The target is a Methylobacterium protein annotated as containing an oxidoreductase FAD/NAD(P)-binding domain, and the sequence used here may represent only one of its domains. The site comprises a helical face, a neighboring strand and the loops around them. The binder is a helical miniprotein of 76 residues.

Target sequence: MHDHATPGTVLRVAPPAGDFFLDKGRISPVALVSGGVGLTPMMSMLGAIASESPGRPTWYVHGTRNGRVHAMRRELADAGNALSDLRTRTFYAAPDVGDRLGMDYDEEGVVTVGWLIANTPHAEVTYYLCGSTPFLASLAGGLHRAGIPVEQVRFEFFGPTLELEELKPEPALAA

Starting binder sequence: HEEEEEEEEREEYYEEVFEELMDMAEEIIENADEARREEIEEEIESAEDRFDEAFEKGEAQEFLKDFFRMLLYFAQ

Predicted complex (target, then binder):
């Protein structure tokens, strides 16, 4: 069944890693859904949308613990000024005393499949998910159980490798 | 050197992800009918060995994404 696969095809082209990017020439809706530090590649995607298709219907949905670990607010605000059809929603799972509903976050709790289905054009949207393994299992699994086709759900595991490549300046090793 | 620390953190992370995916696989098996259960069990029978092999080749992330997609297919 899979024994006839070309060696390079099976291992090197592990296609999953190659599909976590925006499709060129498409303006269909996108939902950038992140947990914790998984928001980092979403900022790159927002930049690409702002540059190439700023009117593209875009949902930015982010879940984190509280305001102490809520990153990249300025970057999101800058993207909001550059896009004409951006919708944002931020969930805090455990707001701190100083966190203000409606100012620092929009919902207490976590991002859920039910919220995504009710608040995005789920028949047309491409979901881009990035976060911890439990985050991805819950949302990707739940979207699939809710009938969202596999080709509408793309994901990336976020961890030390992604964090090191996205947040750290590339070392100037041209010594 | 920070490169060694980063490599150790990456190794721990990939192992943690694999363990979480195996937990997911067990949950899928518990909820599957008999025919689908047999397919899933066949696919994961050598998963630990395949993960170890991919890890030694520096291909753990690619393996984990493929494994996760396979689990999502069976969870439908």

At the outset, the binder's first helix lays Tyr13 against the target's Phe158–Pro160 loop, Val17 and Leu21 against Phe157, and Glu20 against Thr133. From its third helix, Phe68 lies among the target's Leu136, Ala137, Ala140, Phe155 and Phe157, while Lys65 and Arg69 form salt bridges with Glu156 and Asp19, respectively.

All structures, and every verdict on whether a mutation strengthens, weakens or maintains binding, are computational predictions rather than measurements. Each trial is compared with the template, the best design up to that point. Mutated positions always belong to the binder, and their contact partners to the target.

The first trial, L72I, scores level with the starting design. Leu72, in the third helix, touches only Ala140, whereas isoleucine also reaches Gly141 and His144 as the binder shifts. The broader contact brings no evident advantage, and leucine stays.

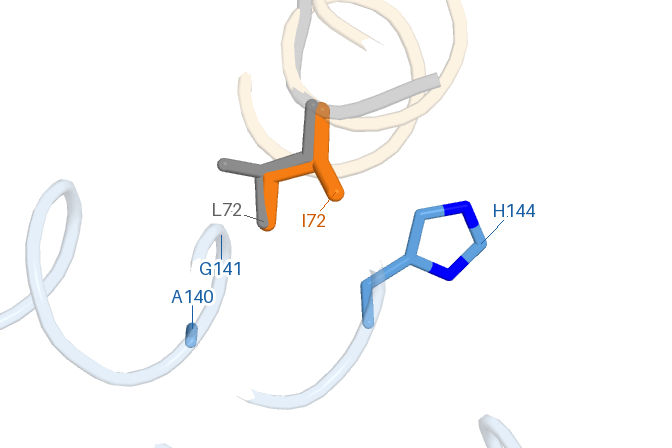
L72I beside the target's Ala140, Gly141 and His144, with the old side chain in gray, the new one in orange and target residues in blue. In every panel, a dashed line is a polar contact in that particular model; the description keeps to bonds found in a majority of the models.

Y13F with E62Q is predicted to bind better. Removing the hydroxyl of Tyr13 sacrifices a hydrogen bond to the backbone of Phe158, but phenylalanine retains the packing along Phe158, Gly159 and Pro160 and adds Phe157. Gln62, in the third helix, gives up the glutamate's contact with Ala14. A wholly nonpolar ring may suit this hydrophobic stretch, although the two effects cannot be separated. Both mutations enter the template.

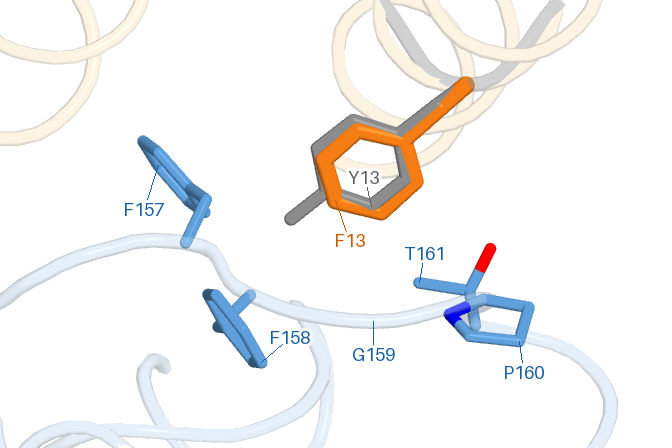
Y13F with target residues Phe157 through Thr161.

L72Y underperforms in silico and is discarded. Tyrosine extends from Ala140 to Gly141 and His144, just as isoleucine does, so the identity of the partners does not explain the difference. Its large, polar-tipped ring may simply fit less comfortably against the target helix.

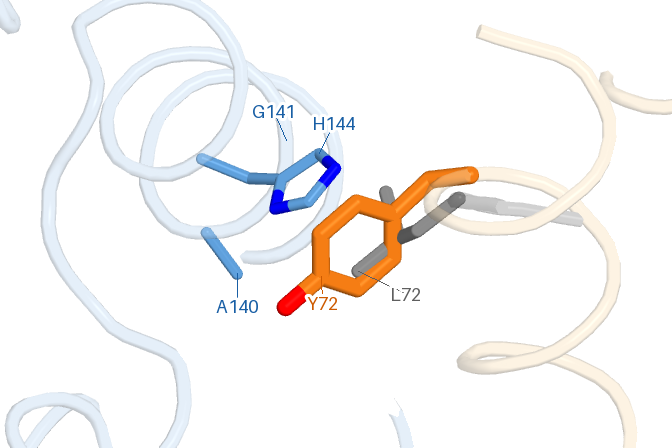
L72Y with the target's Ala140, Gly141 and His144.

E7R leaves predicted binding essentially unchanged and is not retained. Neither charge makes a steady contact from this first-helix position. The binder does move, separating Leu21 from the target's Phe157 and Met24 from Ala137, with no apparent net cost.

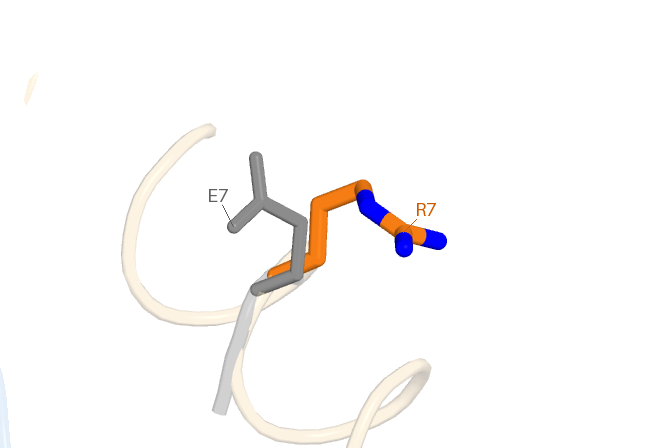
E7R, with no target residue near enough to be shown.

The pairing of E7D and E20A also ties with the template, which remains as it is. Position 7 is still out of contact, and Ala20 rests on Thr133 as Glu20 does in this template. A long acidic side chain therefore seems dispensable there.

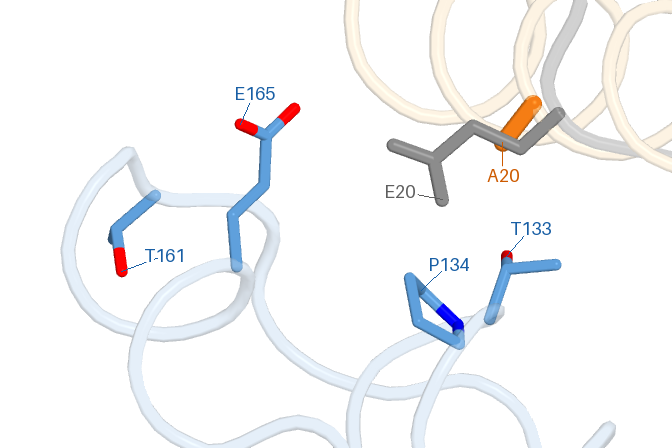
E20A near the target's Thr133, Pro134, Thr161 and Glu165.

The next trial combines E59Q, Q61R, L72I and Y73L, all in the third helix, and is favored by the calculation. Gln61 touches Ala17 and hydrogen-bonds to Glu156; arginine leaves Ala17 but packs against Glu156 and forms a salt bridge with it. Ile72 again spans Ala140, Gly141 and His144, and Leu73 reaches His144 where tyrosine has no stable partner. Position 59 stays out of contact. Since L72I alone was neutral, the charge pair and the extra packing on His144 are plausible contributors, but neither is tested separately. All four mutations are carried forward.

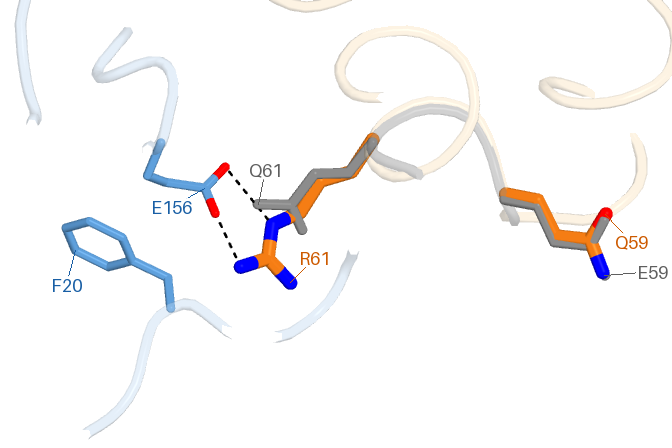
Q61R and E59Q, with the target's Phe20 and Glu156.

L64V scores above this template and is adopted. Leu64, in the third helix, only grazes Phe157, yet the smaller valine packs against it. In the adjusted pose, the binder's Gln76 gains a hydrogen bond to His144, while its Asp66 leaves Leu11. The improvement belongs to this single mutation, perhaps because a shorter side chain lets the helix settle more closely around Phe157.

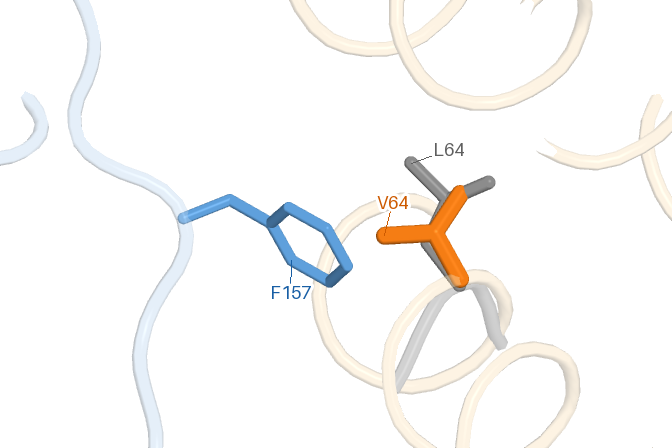
L64V beside the target's Phe157.

Together, R10Y, K57I, Q62I and I72T are predicted to bind far worse, and the set is rejected. In the first helix, Tyr10 trades the arginine's marginal contact with Glu166 for packing on Pro160. Positions 57 and 62 have no steady partner before or after. Thr72 loses Ala140 and His144 and only brushes Gly141, and the binder's Leu21–Phe157 packing and Gln76–His144 hydrogen bond also disappear. Putting a small polar residue in place of isoleucine may loosen this end of the interface, though the other mutations could share responsibility.

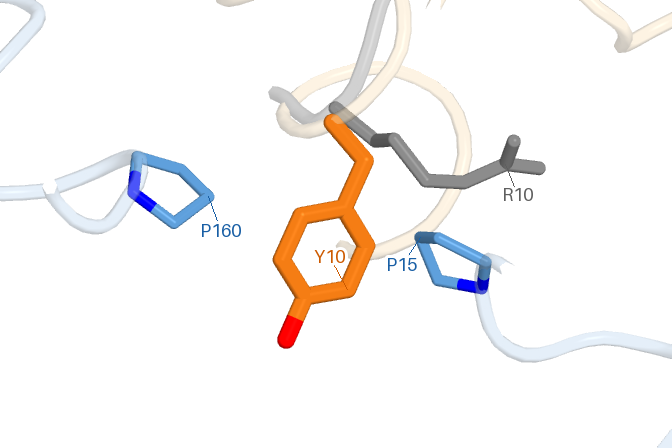
R10Y with the target's Pro15 and Pro160.

E20D with E56F is neither favored nor disfavored, and neither is kept. Aspartate still touches Thr133 but lacks the hydrogen bond that Glu20 makes in the current template, again suggesting that little depends on the glutamate. Position 56, in the second helix, engages the target with neither side chain.

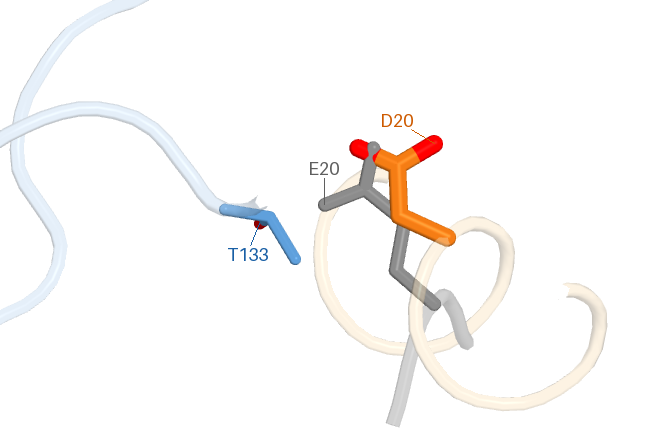
E20D beside the target's Thr133.

E11R scores about the same as the template and is set aside. As at position 7, reversing a first-helix charge that has no lasting target contact makes little difference.

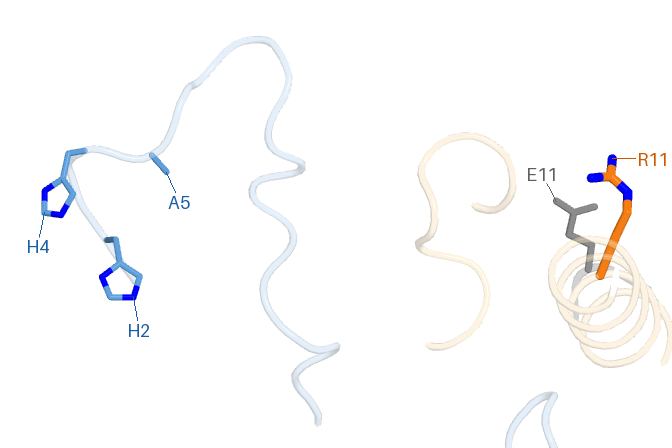
E11R with the target's His2, His4 and Ala5.

E9M with E56K outperforms the template in silico. Glu9 has no steady partner, whereas the flexible, nonpolar methionine packs on Thr161, extending the first helix's coverage of the target. Lys56 makes no stable contact. The new packing is the more visible explanation, but replacing two acidic residues could also ease repulsion from a site bearing several carboxylates. The template takes up both mutations.

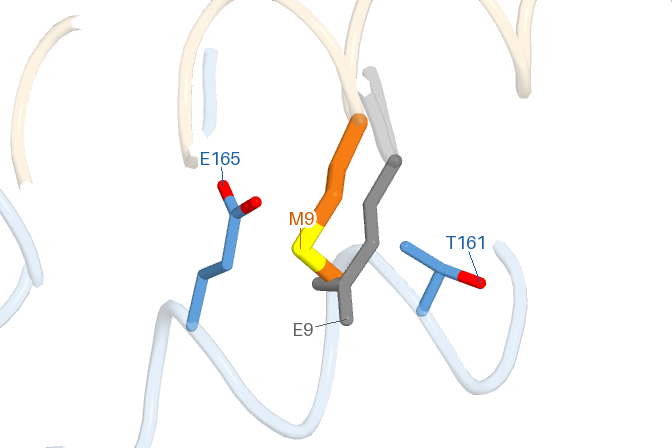
E9M with the target's Thr161 and Glu165.

The combination of M9V, R10V, F13N and R69P scores below the template and is dropped. Val9 meets Leu11 instead of Thr161, and Val10 loses the arginine's packing on Leu162. Asn13 keeps Leu162 and hydrogen-bonds to the backbone of Gly159, but abandons Phe157 and Phe158. Pro69 still touches Phe155, without the salt bridge to Asp19, and may distort the third helix. Elsewhere, the binder's Leu21 and Lys65 leave Phe157, and Ile72 leaves Ala140. New contacts from its Glu16 to Pro160 and Thr161, including hydrogen bonds, evidently do not compensate for these scattered losses.

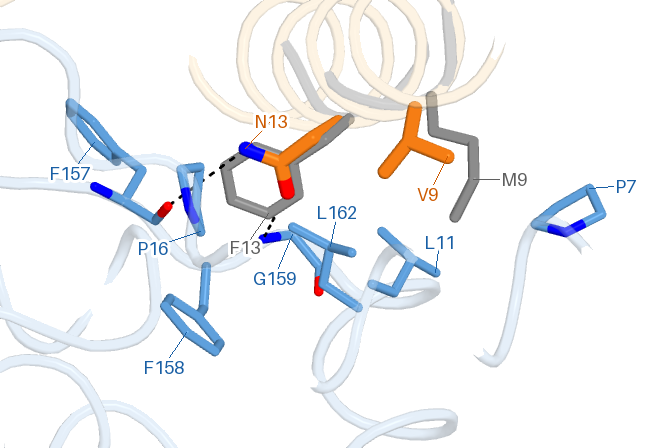
F13N and M9V, with target residues including Leu11, Phe157, Phe158, Gly159 and Leu162.

F13H with E42K is disfavored by the calculation, so the template stands. Phe13 packs on Phe157, Phe158, Gly159 and Leu162. Histidine retains only the packing on Gly159, and instead hydrogen-bonds to the backbone of both phenylalanines, while the binder's Tyr14 moves onto Phe157. Because position 42, in the second helix, remains out of contact, the exchange of nonpolar packing for polar bonds is the likelier cause.

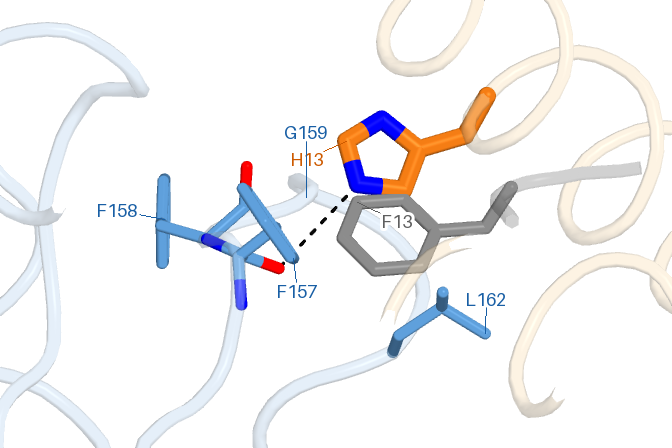
F13H with the target's Phe157, Phe158, Gly159 and Leu162.

K65P scores far below the template and is not adopted. In this template Lys65 uses its whole length: the hydrocarbon portion lies on Phe155 and Phe157, while the amine forms salt bridges with Asp19 and Glu156 and a hydrogen bond to the backbone of Phe155. Proline merely packs on Ala17 and Phe155. The binder's Leu21 also slips from Phe157 to Thr133, as Tyr14 settles on Phe157. This single mutation accounts for the decline, probably through loss of the polar network, with proline's disruption of the helix a possible further cost.

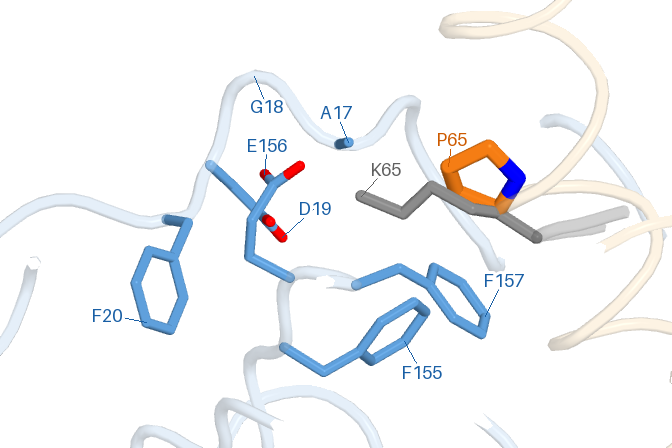
K65P with target residues Ala17 through Phe20 and Phe155 through Phe157.

R10K with F13Y is predicted to bind worse and is likewise left behind. Lys10 only skims Pro160 and Thr161, where arginine packs on Leu162. Tyr13 recovers its original hydrogen bond to the Phe158 backbone and its contact with Pro160, but loses Phe157 and Leu162. The third helix gains contacts with the target's Ala17 and Val153 without rescuing the design. The result agrees with a preference for phenylalanine at position 13, although R10K may contribute.

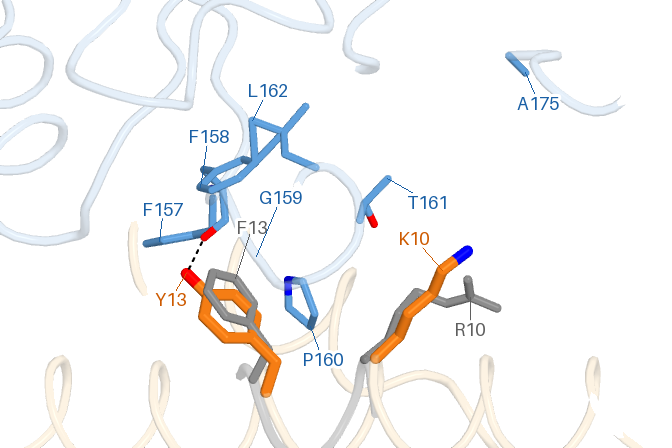
F13Y and R10K, with target residues Phe157 through Leu162.

Y14E, L21F, Q62L and K65A together underperform severely in silico, and none is kept. No reliable binding arrangement emerges, so the new contacts cannot be described. In the template, Tyr14 lies lightly against Glu156, Phe157 and Leu162, Leu21 packs on Phe157, and Gln62 grazes Pro16. Alanine cannot reproduce the charge interactions of Lys65, making it a reasonable suspect given K65P, but an acid near Glu156 or added bulk at position 21 could also interfere.

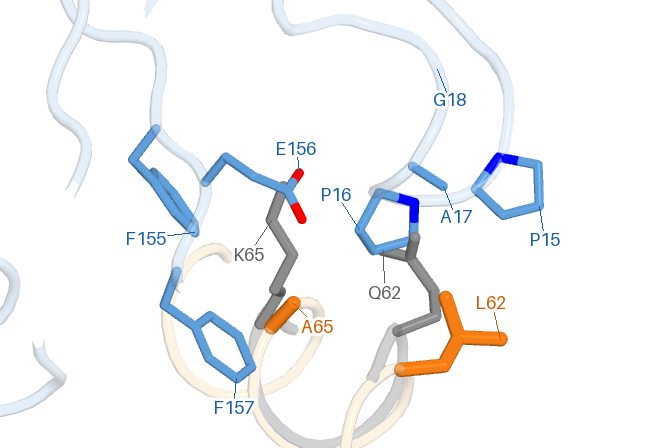
K65A and Q62L, with target residues Pro15 through Gly18 and Phe155 through Phe157.

H1P with E6L gives no appreciable change in predicted binding, and the template is retained. The binder's first residue has no steady partner in either form. In the first helix, Leu6 touches Glu165 more lightly than Glu6 does, suggesting that this peripheral contact matters little.

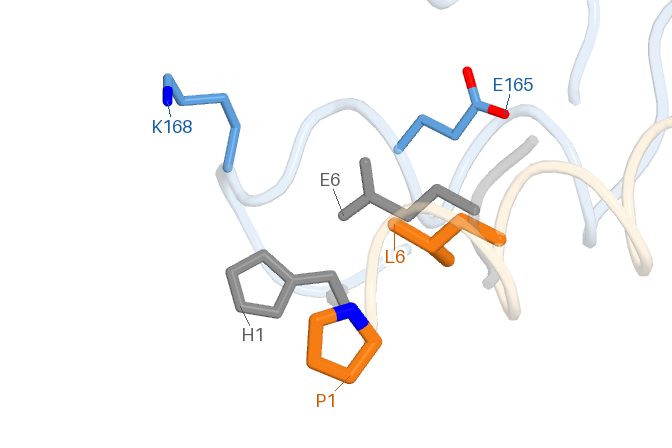
E6L and H1P, with the target's Glu165 and Lys168.

The best design overall is thus the template established by E9M and E56K, which also carries Y13F, E59Q, Q61R, E62Q, L64V, L72I and Y73L. It is predicted to bind far better than the starting design, and its interface is modelled with confidence.

Final binder sequence: HEEEEEEEMREEFYEEVFEELMDMAEEIIENADEARREEIEEEIESAEDRFDEAFKKGQARQFVKDFFRMLILFAQ

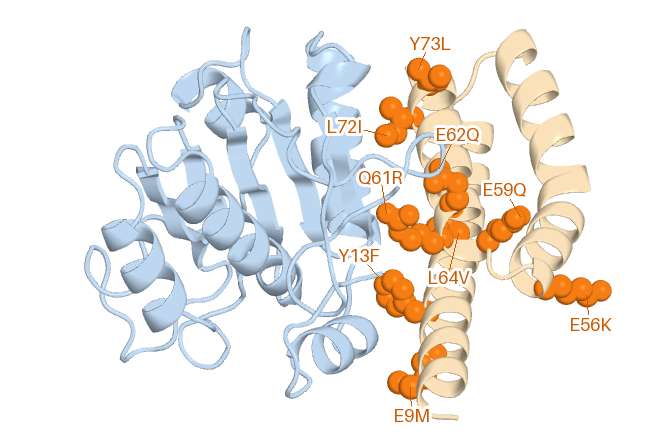
The final complex, with the target in pale blue, the binder in pale orange and side chains that differ from the start as orange spheres.

The predictions favor a binder that surrounds the target's Phe157 with nonpolar side chains: Phe13, Val17, Leu21, a compact Val64 and Phe68. Of these, Val17 and Phe68 are never varied, so their importance is inferred from contacts alone. Beside this core, long basic residues at 61, 65 and 69 complement the target's Glu156 and Asp19, with the strongest evidence for Lys65. At the margins, the preferred design places Met9 on Thr161, Arg10 on Leu162, and a medium-sized aliphatic residue at 72 against the Ala140 helix, with Gln76 bonding to His144. Positions 1, 6, 7, 11 and 20 tolerate the substitutions tried. The calculations argue against proline at 65 and tyrosine at 72 and, less directly, against removing the charge at 65 or 69, threonine at 72, and polar replacements for Phe13, even those that add backbone hydrogen bonds.